# Minibinder variants against a Pseudomonas rhodanese domain-containing protein

The target is a rhodanese domain-containing protein from Pseudomonas.

Target sequence: MRQWIALGILACSFTAQAGEVEQAVAVAALKEGKLAVDVRSQTEYDAGTVLNAVRVEDARLVNQLKQVLADRNSVFVIFSSSNEKASRAQDKLRQAGYFSVINGGNYEELHNALYDITDDPAE

Starting minibinder: DLEAVEADFERRKASMKKNKKKNAKKRVAEAKEKGESVEAVKAEIEKNFDENLALLFLYRLNRREEALQ

In silico complex, binder last:
């Protein structure tokens, strides 16, 4: 059956490229008006953030979000200085029941994806 | 400076309200074009606004705490 051979090849290809799927979801959500939560240091946040992101200190993240977001199905974007830190923050929120948080990854790549529509890639 | 924090909060809140109106008009028009429920889209927009406002309120409290040192 040619169909199952083609499906196998396509599945391997899509799996190999799946690593950017959360960034595209994060960008779309931010463009639709979801707020981003920046868990980087205060110094990094003051040097620049994405859109109108609000900073929440990483060490206080779960406790503070539980105080203001009673709905565990809340959808928002989280990002950090590295993909690993963003994923750890996402995992902490998942362990607290926030399964709808969108992982935006690292700041530099997220910023470039949001503002990279001109000759200037720094946007 | 607590006054700067309050001014920033009010500015961001006003911007969120303006963007909510603009986004609602766009999303409702798209829902009508695609045959999707307008009521469901409006409810999603209200929920999103409430959650964004809660996050902005948290941010305001943290900035006030920082300003008091």
């Amino acid at each position: 059956m040619r169909q199952w051979i083609a499906l196998g090849i396509l599945a391997c290809s899509f799996t190999a490229q799946a690593g950017e799927v959360e960034q595209a979801v994060a960008v779309a959500a931010l463009k639709e008006g979801k707020l981003a939560v920046d868990v980087r240091s205060q110094t990094e946040y003051d040097a620049g953030t994405v859109l109108n992101a609000v900073r929440v200190e990483d060490a206080r993240l779960v406790n503070q979000l539980k105080q203001v977001l009673a709905d565990r199905n809340s959808v928002f974007v989280i990002f950090s200085s590295s993909n690993e830190k963003a994923s750890r923050a996402q995992d902490k929120l998942r362990q607290a029941g926030y399964f709808s948080v969108i992982n935006g990854g690292n700041y530099e790549e997220l910023h470039n994806a949001l503002y990279d529509i001109t000759d200037d890639p720094a946007e | 400076d607590l006054e700067a924090v309050e001014a920033d909060f009010e500015r961001r809140k006003a911007s969120m309200k303006k963007n909510k109106k603009k986004n609602a008009k766009k999303r409702v028009a798209e829902a009508k074009e695609k045959g999707e429920s307008v009521e469901a889209v409006k409810a999603e927009i209200e929920k999103n606004f409430d959650e964004n406002l809660a996050l902005l309120f948290l941010y305001r409290l943290n900035r006030r705490e920082e300003a008091l040192q």

All structures and outcomes here are computed predictions; no binding has been measured.

1. With R12S and N48Q together, predicted affinity seems far lower than that of the incumbent, the starting design. Binder Arg12, in helix 1, hydrogen-bonds to target Tyr45 and the backbone of target Asn52 and Ala53, while binder Asn48, in helix 2, bonds to and rests against target Lys34. The candidate has no reliable placement on the target. Serine probably lacks arginine's reach, but either replacement could be responsible.

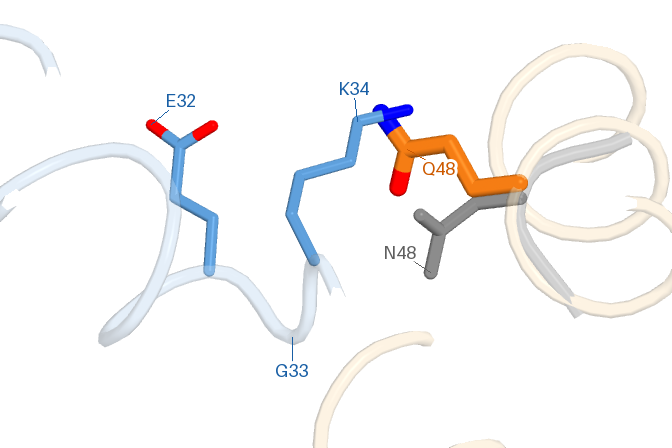
N48Q laid onto the earlier pose near target Glu32, Gly33 and Lys34, with the old side chain gray, the new one orange and target residues blue. Dashes in these pictures mark polar contacts in a single prediction; the text goes by what most predictions agree on, which may be fewer bonds.

2. Flag on L56A with N62L: a large predicted affinity loss. In helix 2, binder Leu56 only grazes target Leu35 and Val54, and binder Asn62 hydrogen-bonds to target Gln64. The candidate does not dock convincingly. A leucine side chain cannot make that bond and alanine offers less nonpolar surface, so both may contribute.

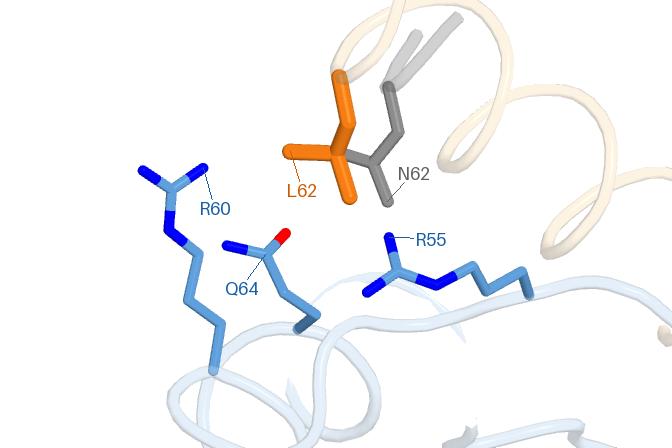
N62L with target Arg55, Arg60 and Gln64.

3. In terms of predicted binding, K26R is neither a clear gain nor a clear loss. Neither lysine nor arginine at this helix 1 position holds a contact with the target, and the positive charge is conserved. The incumbent keeps Lys26.

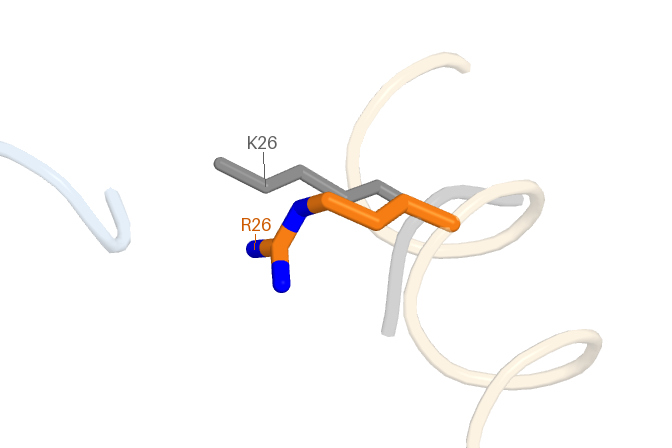
K26R, with no target residue close enough to draw.

4. Within the binder, L55E with N62Y sharply decreases modelled affinity. Binder Leu55, in helix 2, sits against target Leu35, Val37 and Leu69, and the candidate has no dependable bound arrangement. Burying a carboxylate in this nonpolar patch is probably costly, although replacing binder Asn62 with bulky tyrosine may also upset the bond to target Gln64.

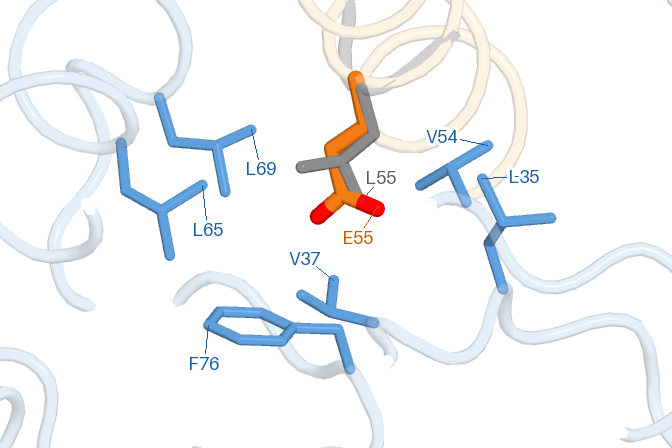
L55E laid onto the earlier pose, among target Leu35, Val37, Val54, Leu65, Leu69 and Phe76.

5. The E44D variant's computed binding roughly parallels the incumbent's. Binder Glu44, in helix 2, has no lasting target contact, and the shorter aspartate merely brushes target Lys34. That seems too slight to matter, and the replacement is not kept.

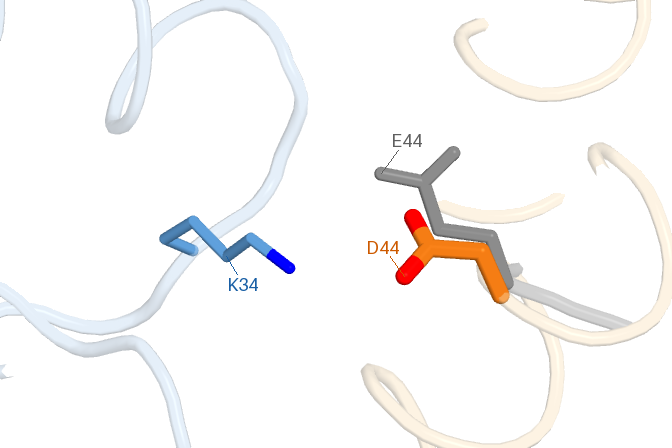
E44D beside target Lys34.

6. The variant with E51V and Y59I is predicted to behave as a compromised binder. In helix 2, binder Glu51 lies against target Leu69 and Ser74 and hydrogen-bonds to the latter, though near the like charge of target Asp71; valine retains only the packing against Ser74. Binder Tyr59 bonds to target Tyr45 and covers target Tyr45, Val54 and Arg55, whereas isoleucine reaches only Val54. Binder Asn48 also loses its bond to target Lys34. These losses plausibly outweigh any relief of charge repulsion.

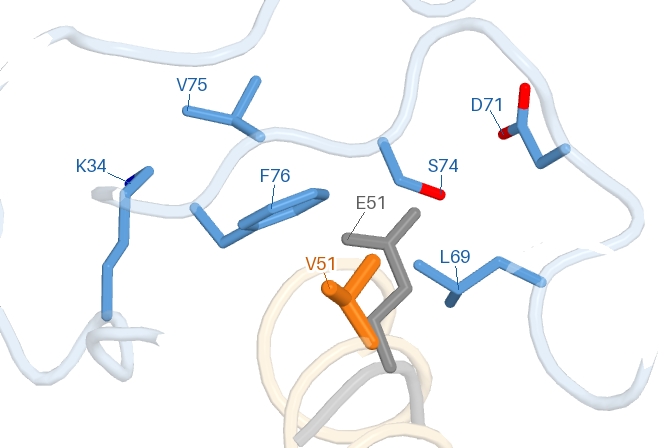
E51V with nearby target residues including Leu69, Asp71 and Ser74.

7. With E51D and L55G, modelled affinity appears much lower than the incumbent's. No trustworthy complex emerges. Glycine removes the side chain that meets target Leu35, Val37 and Leu69 and tends to destabilize helices, while aspartate keeps a negative charge near target Asp71. Their effects cannot be separated here.

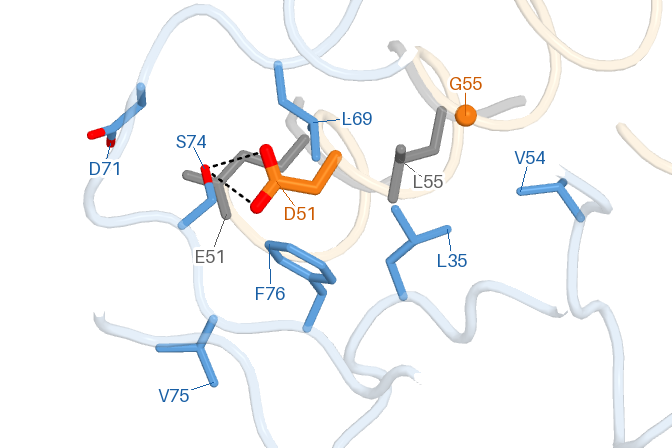
E51D and L55G with target residues including Leu35, Leu69, Asp71 and Ser74.

8. Flag on L55Y: a large loss of predicted affinity. This replacement alone leaves the binder without a reliable placement. The target patch of Leu35, Val37 and Leu69 accommodates leucine, but apparently not a larger ring with a polar hydroxyl. Sensitivity at binder position 55 could also account for candidates 4 and 7.

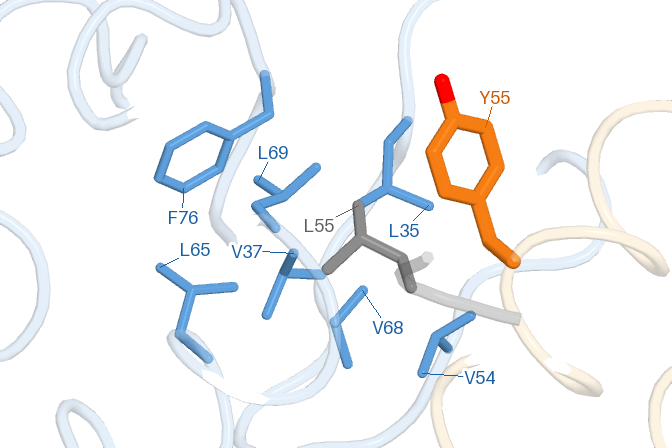
L55Y among target residues including Leu35, Val37, Leu65 and Leu69.

9. For computed binding, E66W is about level with the incumbent. Binder Glu66, late in helix 2, just skims target Gln42, and tryptophan finds no consistent partner. A large aromatic group seems to add nothing at this edge, so Glu66 stays.

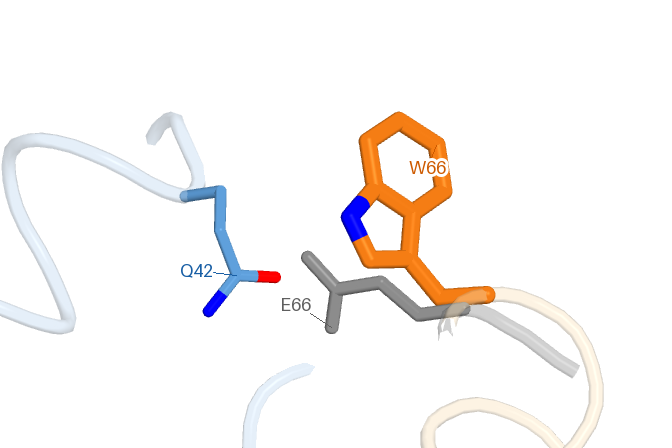
E66W near target Gln42.

10. Within the binder, R27L with E51Y greatly decreases expected affinity. Binder Arg27, in helix 1, lightly touches target Glu32, while binder Glu51 bonds to target Ser74. The candidate's position on the target is uncertain. Leucine removes a positive charge near an acidic residue and tyrosine may crowd the surface around target Leu69, but neither effect is isolated.

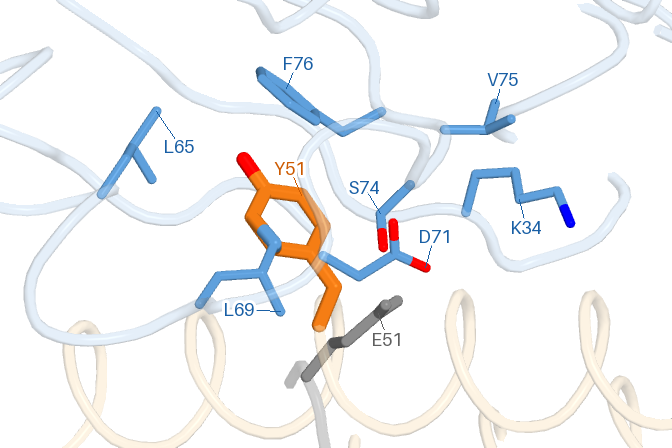
E51Y with target residues including Lys34, Leu69, Asp71 and Ser74.

11. The N23S variant's predicted binding approximately matches the incumbent's. Binder Asn23, in helix 1, hydrogen-bonds to the backbone of target Glu32, which the shorter serine scarcely reaches. The bond seems dispensable in this setting. The starting design remains the incumbent.

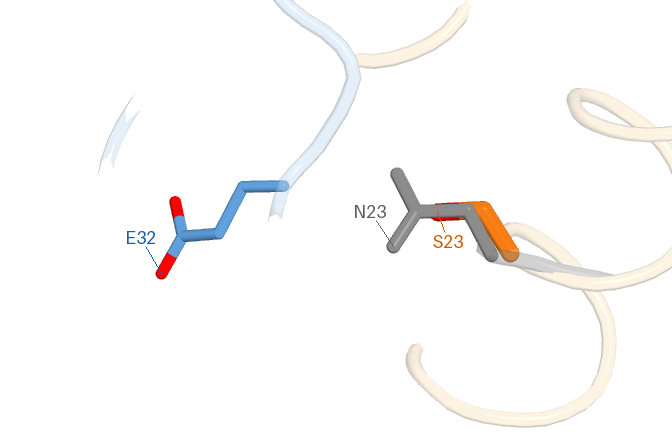
N23S beside target Glu32.

12. Variant E10L behaves as an improved binder in the prediction. Neither glutamate nor leucine at this helix 1 position maintains a target contact, so direct contacts do not explain the gain. The binder shifts, however: its Arg12 now lies against target Tyr45, and target Asn52 gains a hydrogen bond from binder Ser15 and packing from binder Met16. Helix 2 gives up bonds to target Lys34 and the backbone of target Leu35. Closer engagement of helix 1 may be the benefit. E10L is carried forward in the new incumbent.

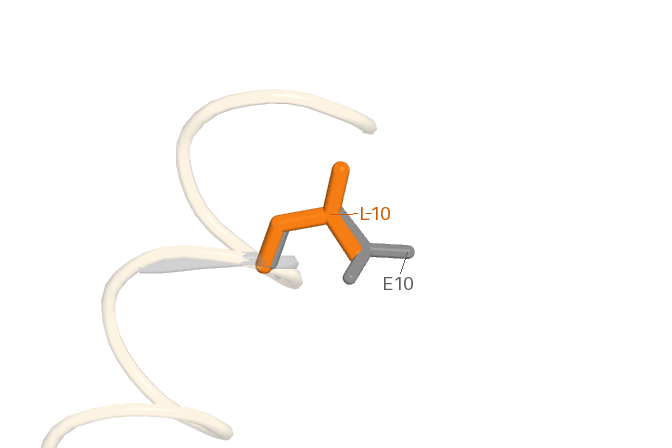
E10L with the old binder laid onto the new pose and no target residue close enough to draw.

13. The R63Y variant's computed affinity seems far lower than that of the E10L incumbent. Binder Arg63, in helix 2, leans on target Gln42, whereas tyrosine makes no stable contact. Packing of binder Met16 against target Asn52 and binder Asn23 against target Glu32 also disappears, although binder Glu65 gains a salt bridge to target Arg60. Flexible, charged arginine may suit this polar edge better than a rigid ring.

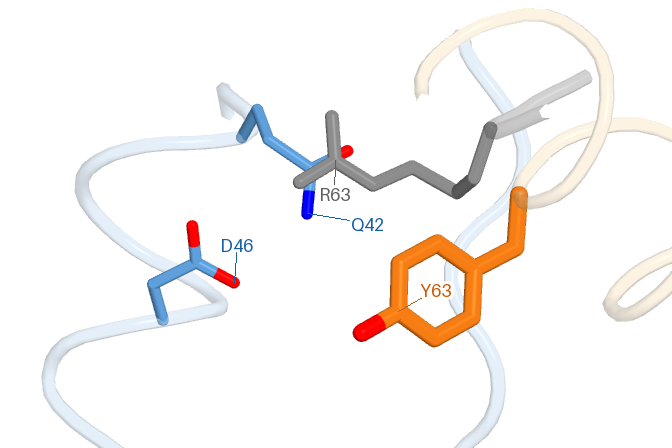
R63Y near target Gln42 and Asp46.

14. Flag on S15N: a predicted affinity loss. Binder Ser15 hydrogen-bonds to target Asn52, but the longer asparagine hardly touches it. The pose shifts, and binder Met16 and Asn19 lose their packing and hydrogen bond, respectively, with that same residue. Binder Arg12 trades packing against target Tyr45 for bonds to the target backbone. Polarity alone appears insufficient at position 15.

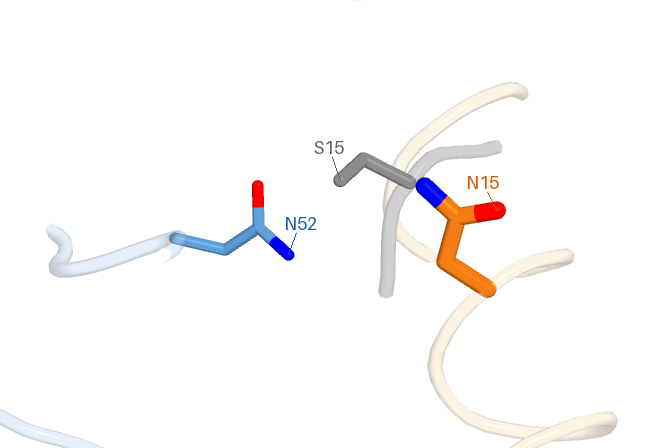
S15N beside target Asn52.

15. In terms of modelled binding, S15T is a step backward from the incumbent. Threonine keeps a hydroxyl, yet makes only glancing contact with target Asn52. The binder again moves, losing the same contacts from its Arg12, Met16 and Asn19. The added methyl group may prevent the close approach that serine allows.

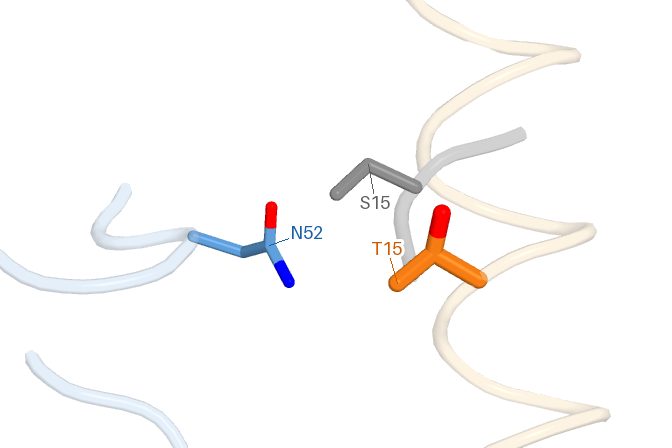
S15T beside target Asn52.

16. Within the binder, S15M decreases predicted affinity. Methionine has no hydroxyl to replace serine's bond to target Asn52, and the same neighboring helix 1 contacts are lost. All three replacements for binder Ser15 are larger than serine despite their differing chemistry, which suggests that size is the constraint. Ser15 stays.

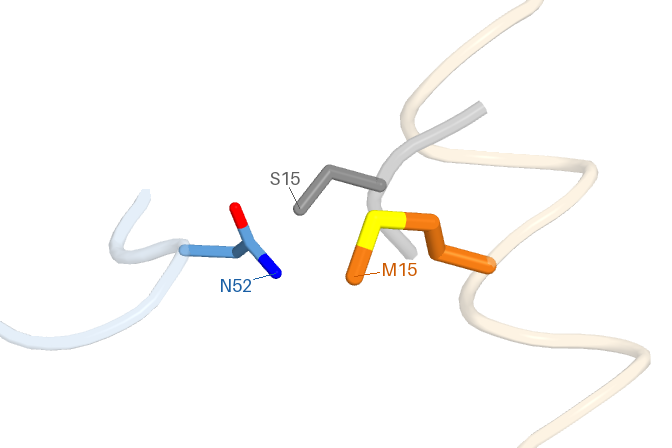
S15M beside target Asn52.

17. The R27V variant's computed binding underperforms the incumbent's by a wide margin. In the incumbent's pose, binder Arg27 rests against target Glu32 and bonds to its backbone, despite the like charge of target Lys34 nearby. Valine makes no persistent contact, and helix 1 also loses contacts with target Tyr45 and Asn52. Helix 2 gains some packing, but the long arginine is probably needed to help seat helix 1.

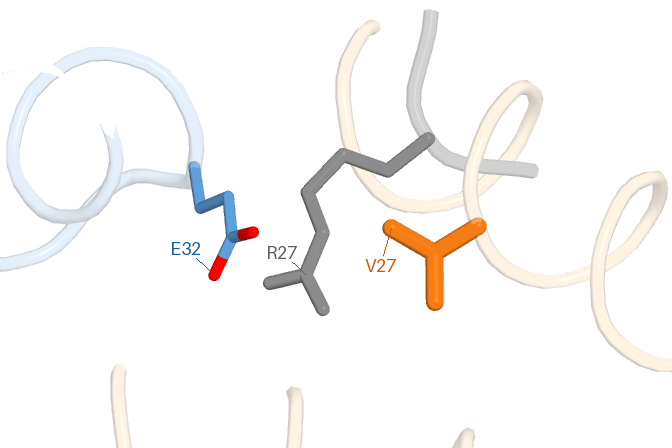
R27V near target Glu32.

18. The variant with E51H and N52Q is modelled as an improved binder. Binder His51 gives up glutamate's bond to target Ser74, but removes the negative charge near target Asp71 and nestles against target Val68 as well as Leu69. Binder Gln52 keeps asparagine's packing against target Leu35 and adds a bond to the backbone of target Gly33. Elsewhere, binder Arg12 gains a salt bridge to target Asp46, while binder Lys47 loses its bridge to target Asp71. Reduced repulsion and longer reach may both help. Both replacements join E10L in the incumbent.

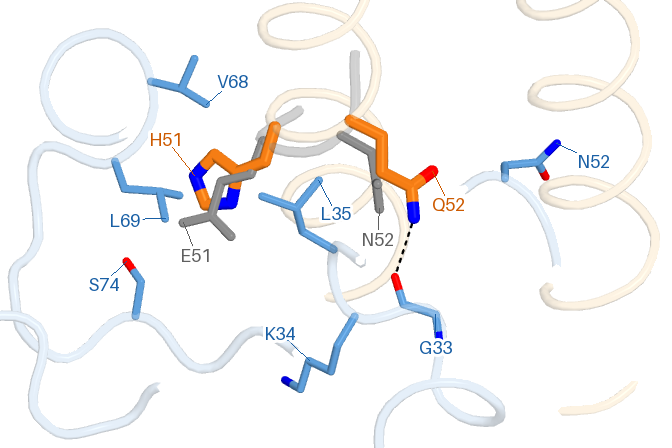
N52Q and E51H with target residues including Gly33, Leu35, Val68 and Leu69.

19. With the reversion Q52N, predicted affinity appears lower than the incumbent's. Binder Asn52 still meets target Leu35 and bonds to the backbone of target Gly33 and Leu35, so local bonding does not explain the loss. The pose shifts, costing binder Arg12 its packing against target Tyr45 and its bridge to target Asp46, and binder Met16 its packing against target Asn52. Alongside binder His51, glutamine seems to set a spacing that suits helix 1, and it is retained.

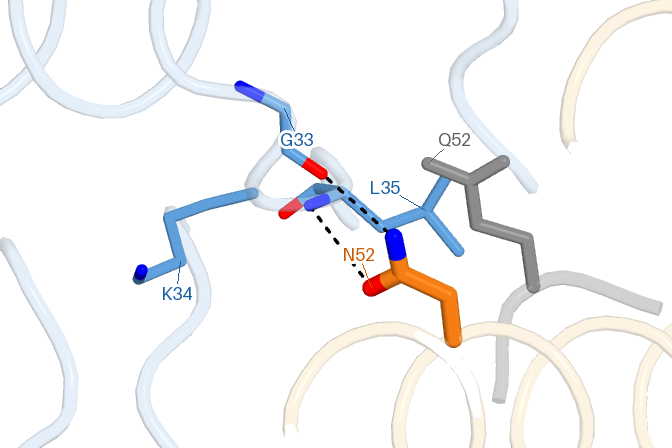
Q52N with target Gly33, Lys34 and Leu35.

The best design overall is candidate 18, carrying E10L, E51H and N52Q. It is predicted to bind far better than the start, with a confidently modelled interface.

Final sequence: DLEAVEADFLRRKASMKKNKKKNAKKRVAEAKEKGESVEAVKAEIEKNFDHQLALLFLYRLNRREEALQ

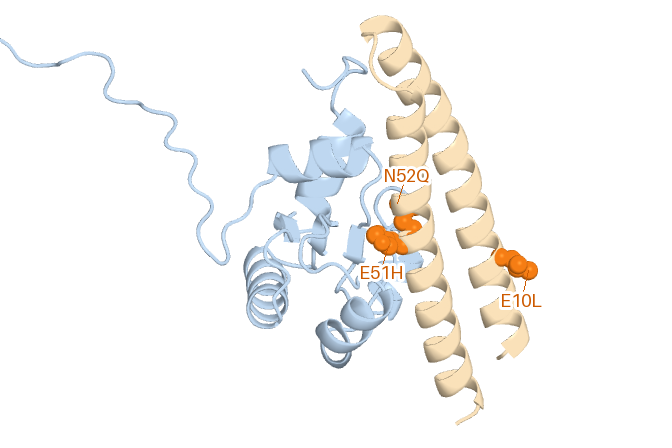
The whole final complex, with the target pale blue, the binder pale orange and side chains that differ from the start as orange spheres.

The predictions favor a binder whose helix 2 covers the target's nonpolar patch. Binder Leu55 is central, contacting target Leu35, Val54, Val56, Leu65 and Val68 in the final complex, with binder Ala54 and Leu56 alongside. Around this center, the favored design places histidine at 51 against target Val68 and Leu69, a long amide at 52 reaching the backbone of target Gly33, and tyrosine at 59 spanning target Gln42, Tyr45, Val54 and Arg55. At the polar edge, binder Asn62 bonds to target Arg60 and Gln64, and binder Arg63 meets target Gln42. The evidence for binder positions 12, 51, 56, 59 and 62 comes only from paired replacements.

On helix 1, the predictions favor long arginines at 12, beside target Tyr45 and Asp46, and at 27, beside target Glu32. They also favor a small serine at 15, which joins binder Met16 and Asn19 around target Asn52, and leucine at 10, which appears to act indirectly. They disfavor tyrosine at binder position 55, and probably glutamate or glycine there, along with larger residues at 15, valine at 27, tyrosine at 63 and shortening Gln52 next to His51.